Substitutions in a minibinder for a RimJ/RimL family N-acetyltransferase

The target is a RimJ/RimL family protein N-acetyltransferase from Chloroflexota.

Target sequence: MFSHRIGEDTELRFHHERHADELFVLVDRNRAYLRKWFPWLDGTVTADDGRGLIKVLLESFGRGELPLLGIWHLGKLVGTVGFTRVNSSNTAAKIGCWISEDQQGKGLITRACTAMIAYGFNELDNNRIVIRTAVDNLPSRAVPECLGFTYEGTECQSEWHYDHFKDVAAYSMLADEWRNLEQS

Starting binder sequence: MSRDEHIEIVALIADKVDDKMSDMKKVNKFIMSLWDNATEEEVKRVKELLKTKEGRKELLKGIREAR

The two are predicted to dock like this:
């Protein structure tokens, strides 16, 4: 199985259909929390929706899309990380990441994002990586800020969220900036 | 190759053939070539290789050595 260790007890793993039920349970247990920040949640209602999602992710990877990976901590699936949009003409990608509410404050998101950023720059030759999050999601904003991303501004009403628009904070990292940070 | 066959091959390669995240770009290229260009006989050969440990090792070597 494609995997990458990001700590003694933590690894990123490729999603597999045999874990569809575990992924659904993870989403369902965190539904109120995830619905606050992510617009896709109402489409994941049953375990069959979880299997359907994994099938779509596998198909997308097989057609050249970037991988979405599970975050595994202490042998349990606790979140996801990956590229949620790729613009190969502009050598740019967007990273999305979330983790179970009860697993926050352990540095897992930062370590998972660092691994995906390194992959995007070093293996995919991306020039630009973006993190976008709601302006009022302060914990999520702390991630690109901690990683040294440049705040590019607020994208007014740029995301439809079930029944209203949200303002989005946009953060970026350039390949040359990343290489400089790795040297320090 | 059918969509379901393609998805099954992706899942098997990612699960059983290759375990290094640094190979994902080469795996993408290989899988895309199966979807875009492979003959029915080439797809059968890949599915046959996936059945055994020795076949999976041979397939991994080919993926890693591809341009």
């Amino acid at each position: 199985m494609f995997s990458h260790r990001i700590g003694e007890d933590t690894e990123l793993r490729f999603h597999h259909e045999r874990h569809a039920d575990e992924l659904f349970v993870l989403v369902d247990r965190n539904r109120a929390y995830l619905r606050k920040w992510f617009p896709w949640l109402d489409g994941t209602v049953t375990a069959d929706d979880g299997r359907g999602l994994i099938k779509v992710l596998l198909e997308s990877f097989g057609r050249g899309e970037l991988p979405l990976l599970g975050i595994w901590h202490l042998g349990k699936l606790v979140g996801t990380v990956g590229f949620t949009r790729v613009n190969s003409s502009n050598t740019a990608a967007k990273i999305g990441c979330w983790i179970s509410e009860d697993q926050q404050g352990k540095g897992l998101i930062t370590r998972a994002c660092t691994a995906m950023i390194a992959y995007g720059f070093n293996e995919l030759d991306n020039n630009r990586i973006v993190i976008r999050t709601a302006v009022d999601n302060l914990p999520s904003r702390a991630v690109p800020e901690c990683l040294g991303f440049t705040y590019e501004g607020t994208e007014c009403q740029s995301e439809w969220h079930y029944d209203h628009f949200k303002d989005v904070a946009a953060y970026s990292m350039l390949a040359d900036e990343w290489r400089n940070l790795e040297q320090s | 190759m059918s969509r379901d066959e393609h998805i099954e091959i992706v899942a098997l390669i990612a699960d059983k053939v290759d375990d290094k995240m640094s190979d994902m770009k080469k795996v993408n290229k290989f899988i895309m070539s199966l979807w875009d260009n492979a003959t029915e006989e080439e797809v059968k050969r890949v599915k046959e290789l996936l059945k055994t440990k020795e076949g999976r090792k041979e397939l991994l070597k080919g993926i890693r050595e591809a341009r």

Nothing here was measured in the laboratory: all structures and effects on binding are computed predictions.

The first candidate carries M21R, in the binder's second helix, and is predicted to bind far worse than the starting design. The methionine packs against target H4 and Y119, whereas with arginine the binder has no reliable placement on the target. A flexible, nonpolar side chain fits well against such rings, and a charged group may be costly to bury there. The starting design remains the running best.

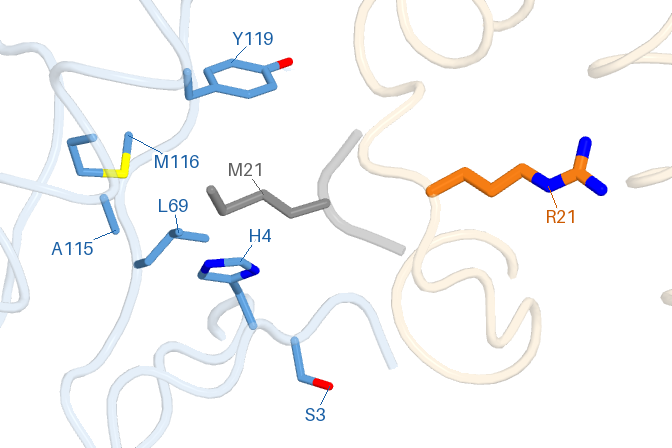
M21R, overlaid on the earlier design's pose near target H4, M116 and Y119, with the old side chain gray, the new one orange and target residues blue. These views use one predicted model apiece and draw its polar contacts as dashes; some don't hold up in repeat predictions, and the text doesn't count them.

W35L, farther along the second helix, is computed to be unfavorable. The tryptophan lies against target R63, while leucine keeps no consistent contact. A broad aromatic ring makes a good partner for arginine, and leucine probably lacks the reach and flat surface to replace it. New contacts elsewhere, including binder M21 against target M116, do not compensate, so W35 stays.

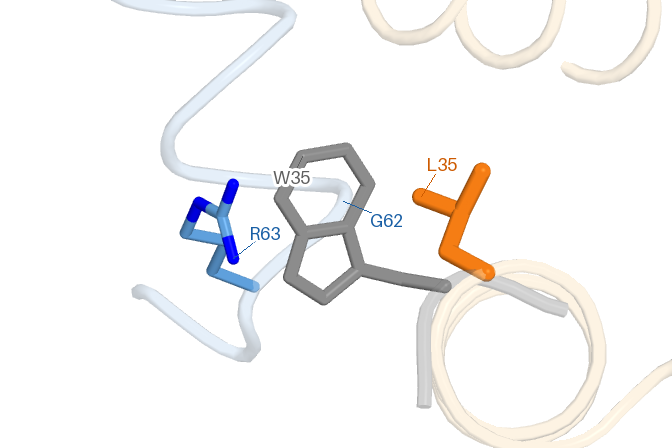
W35L beside target G62 and R63.

With V10T, in the first helix, predicted binding is about the same. Threonine has nearly the shape of valine, with a hydroxyl replacing a methyl group, and both rest against target L58 and F61. The site seems to tolerate a little polarity when shape is preserved. With nothing gained, the running best keeps valine.

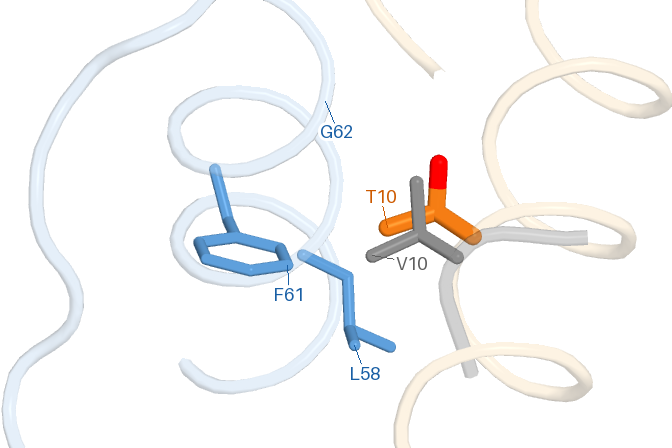
V10T with target L58, F61 and G62.

The next candidate, A11Y, is predicted to bind worse. The alanine sits in the first helix against target L58, and with tyrosine there the complex can no longer be modelled with confidence. The ring may need more room than the gap between helix and target offers. The substitution is dropped.

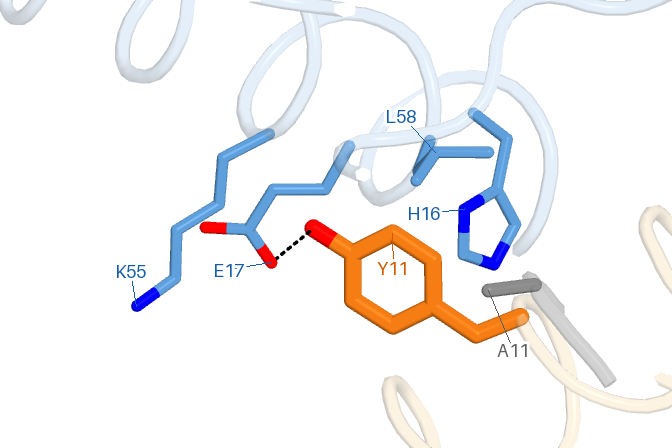
A11Y among target H16, E17, K55 and L58.

K20E, in the loop between the binder's first two helices, is computed to be unfavorable and is set aside. The lysine only grazes target F2, yet the glutamate version has no dependable pose. Reversing the charge could disturb a loop that already holds D18 and D19, but the contacts themselves offer no explanation.

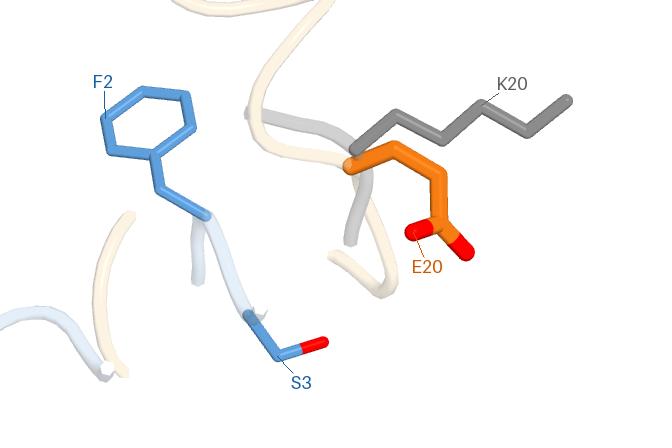
K20E near target F2 and S3.

Back in the first helix, A11V is predicted to bind worse. Alanine's contact with target L58 gives way to an uncertain placement of the whole binder. Valine is much smaller than tyrosine, so the two results together suggest little spare room here. Its branching close to the backbone also suits a helix less well. Alanine stays.

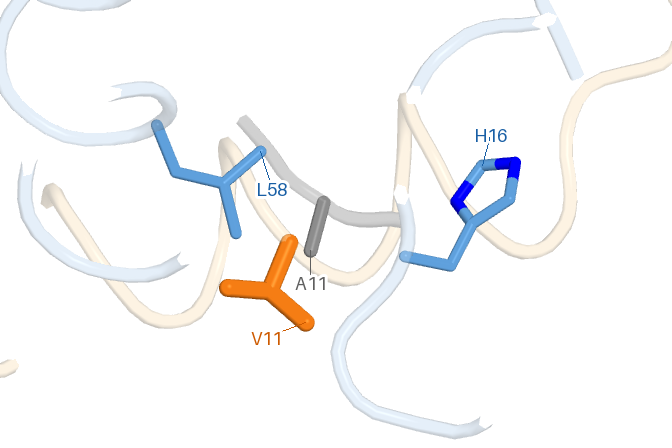
A11V next to target H16 and L58.

For M21Y, the computed effect is unfavorable. Methionine fits against target H4 and Y119, but the tyrosine candidate does not settle into a trustworthy pose. Since tyrosine is neutral, charge cannot account for both results at this position. Both replacements end in a bulky, flat group with polar atoms, so the site plausibly prefers a slim, nonpolar chain. M21 is retained.

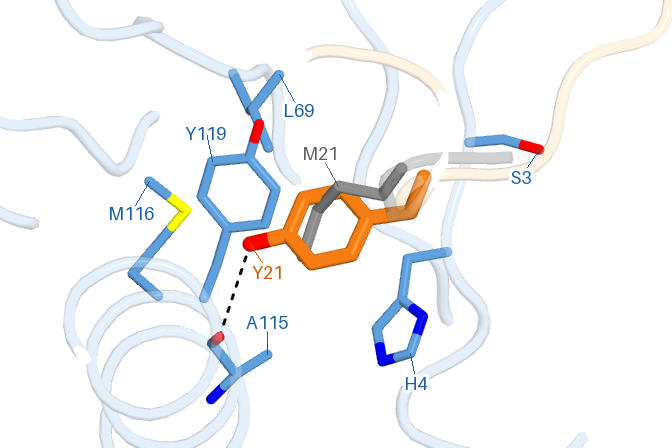
M21Y with target H4, L69, A115, M116 and Y119.

The loop substitution K20F is also predicted to bind worse than the starting design. A phenyl ring might seem a way to build on lysine's marginal contact with target F2, but the binder's position becomes uncertain instead. As both an acidic and an aromatic replacement fare poorly, the lysine may contribute through its charge or the loop's shape. It stays in place.

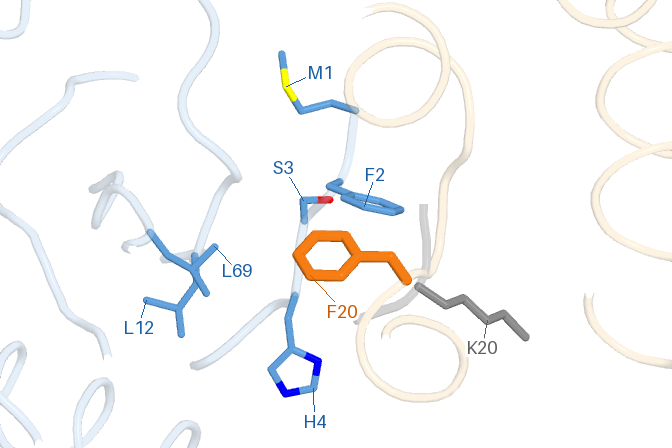
K20F near target M1, F2, S3, H4, L12 and L69.

K16E, near the end of the first helix, is computed to be unfavorable. Lysine just brushes target M1, and glutamate makes no lasting contact. The surroundings shift: binder A14 and D18 lose their packing on target F2 while binder V17 and M21 pick it up, and binder D15 trades packing on target H16 for a hydrogen bond. The effect may therefore be indirect, arising from added negative charge in an acidic stretch of the binder. The running best is unchanged.

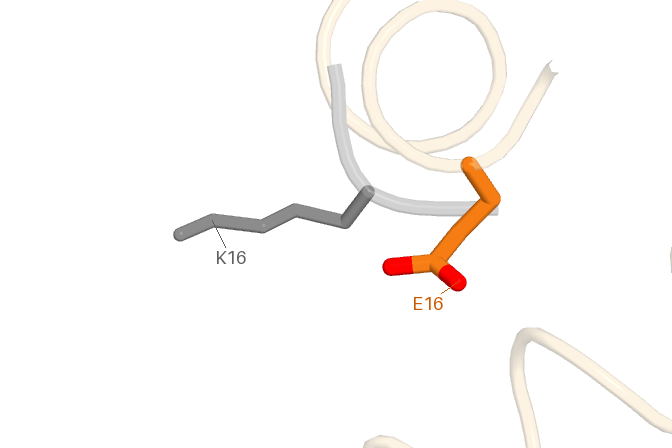
K16E, with no target residue close enough to be drawn.

The candidate with A14L, in the first helix, is predicted to bind better. Alanine packs against target F2 and F14. Leucine keeps the backbone hydrogen bond to F2 but packs against F14 and F61, probably filling this aromatic patch more completely. Nearby, binder M21 gains contact with target F2 as binder D18 and V27 lose it. A backbone hydrogen bond from binder D19 to target S3 disappears, and one forms between binder M32 and target G62. This candidate becomes the running best.

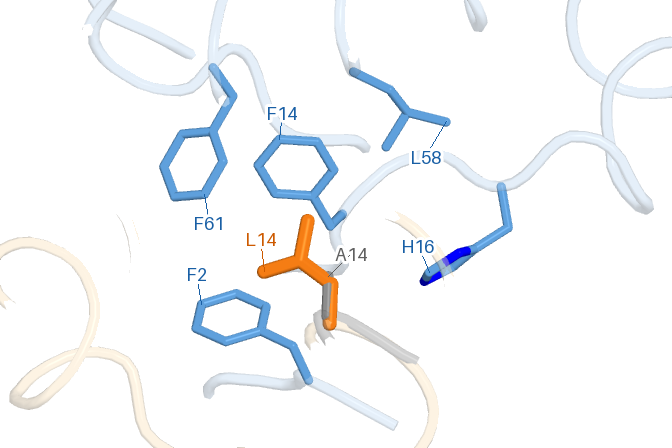
A14L among target F2, F14, H16, L58 and F61.

Added to that design, A11M is predicted to bind worse. Alanine now only skims target H16 and L58, while methionine packs against both and reaches E17. Meanwhile, binder M24 loses touch with target P67. Extra contact at one position need not improve the whole interface: as with tyrosine and valine, the added bulk may keep the binder from seating well. A11M is not carried forward.

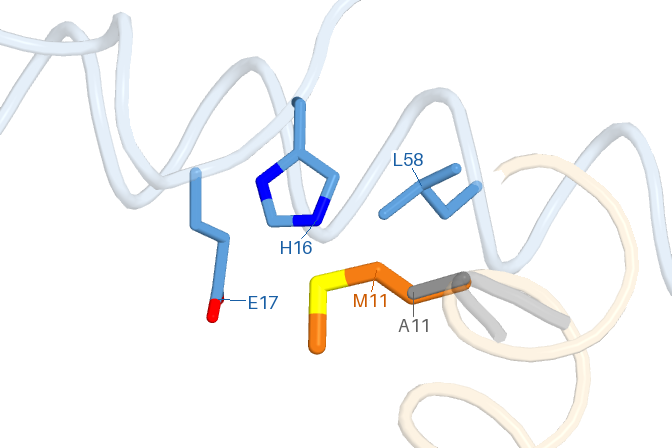
A11M with target H16, E17 and L58.

M24L, in the second helix, is computed to be highly favorable. In the running best, methionine touches target F2, F61, P67 and Y119. Leucine keeps F2 and Y119, gives up F61 and P67, and meets F14. Binder D18 also gains a hydrogen bond to the backbone of target M1, while binder V27 leaves target F61. The large gain plausibly reflects fit, since leucine is compact and has less flexibility to lose when buried among aromatic rings. The running best now carries A14L and M24L.

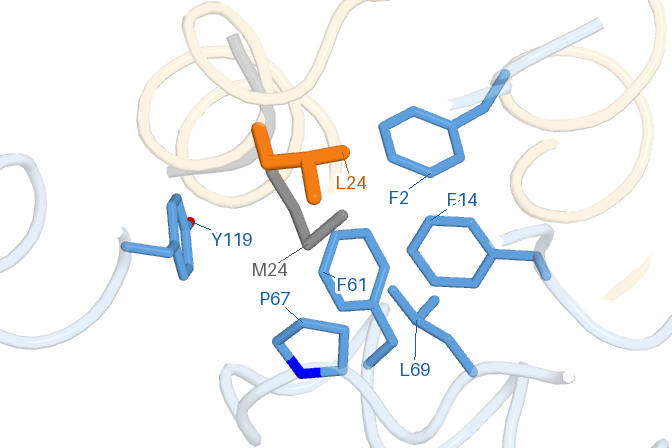
M24L among target F2, F14, F61, P67, L69 and Y119.

With I31L, also in the second helix, the design is predicted to bind better. Both isomers pack against target F61 and G62, and the hydrogen bond from binder D18 to target M1 is lost, so the contacts do not explain the gain. Leucine branches farther from the backbone, which generally favors a helix and may let it lie more comfortably over the glycine. I31L joins the running best.

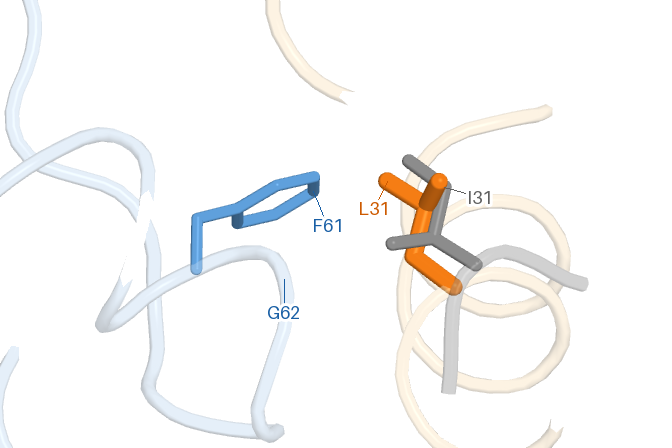
I31L against target F61 and G62.

M32Y, at the neighboring position, leaves predicted binding essentially unchanged. Tyrosine preserves methionine's backbone hydrogen bond to target G62 and its packing on R63, but loses the contact with G64. The backbone bond needs no particular side chain, and either residue can lie along an arginine, which may explain the tolerance. The running best keeps methionine.

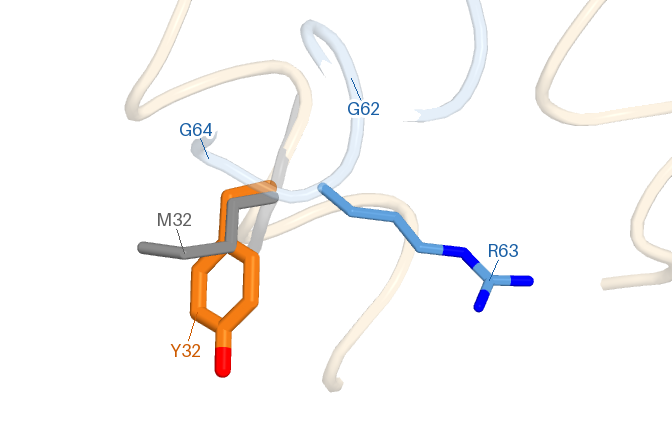
M32Y beside target G62, R63 and G64.

The loop substitution D19M is computed to be roughly neutral. Aspartate hardly reaches target F2, whereas methionine packs against it. The pairing is chemically reasonable, but holding a flexible side chain on a loop in place may cost about as much as the contact returns. It is not adopted.

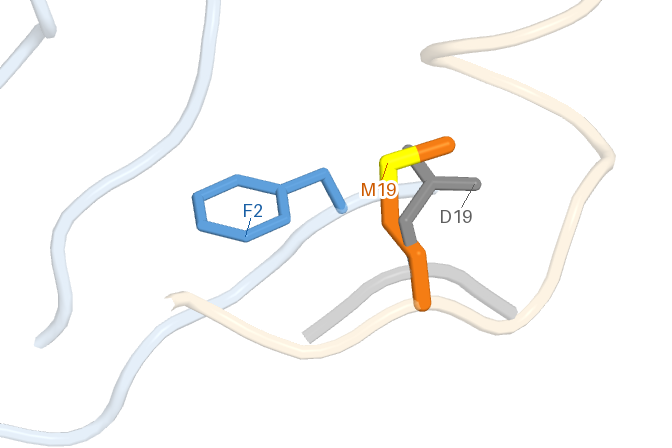
D19M next to target F2.

A candidate with A11S is predicted to bind about as well as the running best. In place of alanine's faint contacts with target H16 and L58, serine makes a hydrogen bond to H16. Binder V17 and D18 also gain hydrogen bonds to the backbone of target M1, and binder D19 packs on target F2, without a net benefit. Serine is close to alanine in size, which supports the inference that this position needs to stay small. Alanine is kept.

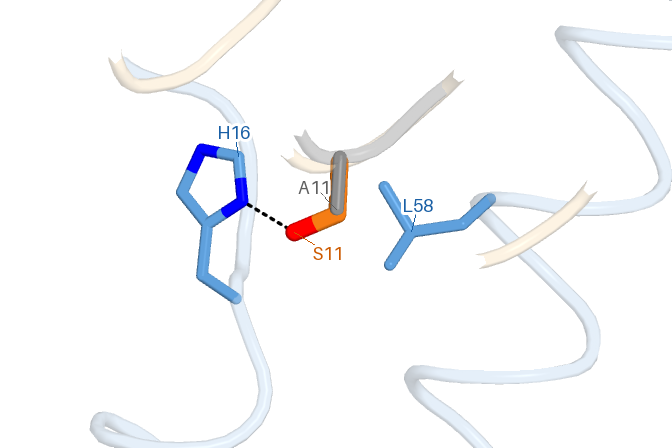
A11S with target H16 and L58.

The overall best design combines A14L, M24L and I31L. It is predicted to bind far better than the starting design, and its interface is modelled with confidence.

Final binder sequence: MSRDEHIEIVALILDKVDDKMSDLKKVNKFLMSLWDNATEEEVKRVKELLKTKEGRKELLKGIREAR

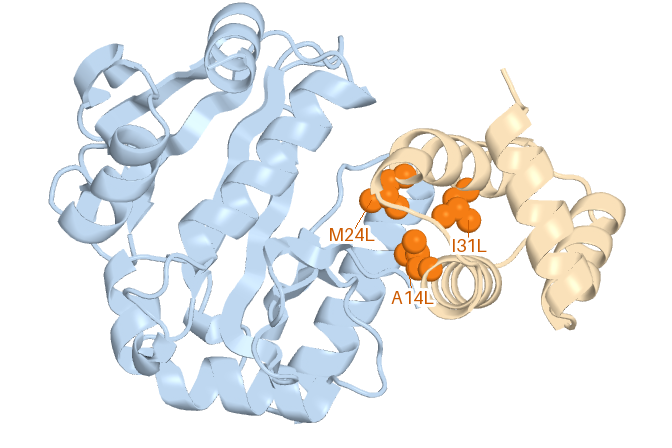
The final complex, with the target pale blue, the binder pale orange and the side chains that differ from the start shown as orange spheres.

The predictions favor a binder that covers the target's aromatic surface, formed by F2, F14, F61 and Y119, with well-fitted nonpolar side chains. Leucine is preferred at binder positions 14, 24 and 31, with the largest gain at 24. Position 21 favors methionine against target F2, H4 and Y119, and position 35 favors tryptophan over leucine against target R63. There is more freedom at position 10, which accepts valine or threonine beside target L58, and at position 32, which accepts methionine or tyrosine.

Around this core, the model shows salt bridges from binder R3 to target E59 and from binder D15 to target R18. Binder N28 hydrogen-bonds to the backbone of target F61 and E65, and the backbones of binder L14, D15 and M32 pair with those of target F2, M1 and G62, respectively. R3, D15 and N28 were never varied, so their importance is inferred from the structure alone.

The predictions argue against anything much larger than alanine or serine at binder position 11, and against arginine or tyrosine at 21. They also favor keeping binder K16 and K20, even though these lysines make little contact with the target. Added contacts at positions 11 and 19 bring no predicted gain, whereas each computed improvement comes from refining a nonpolar side chain that already rests on the target's aromatic surface.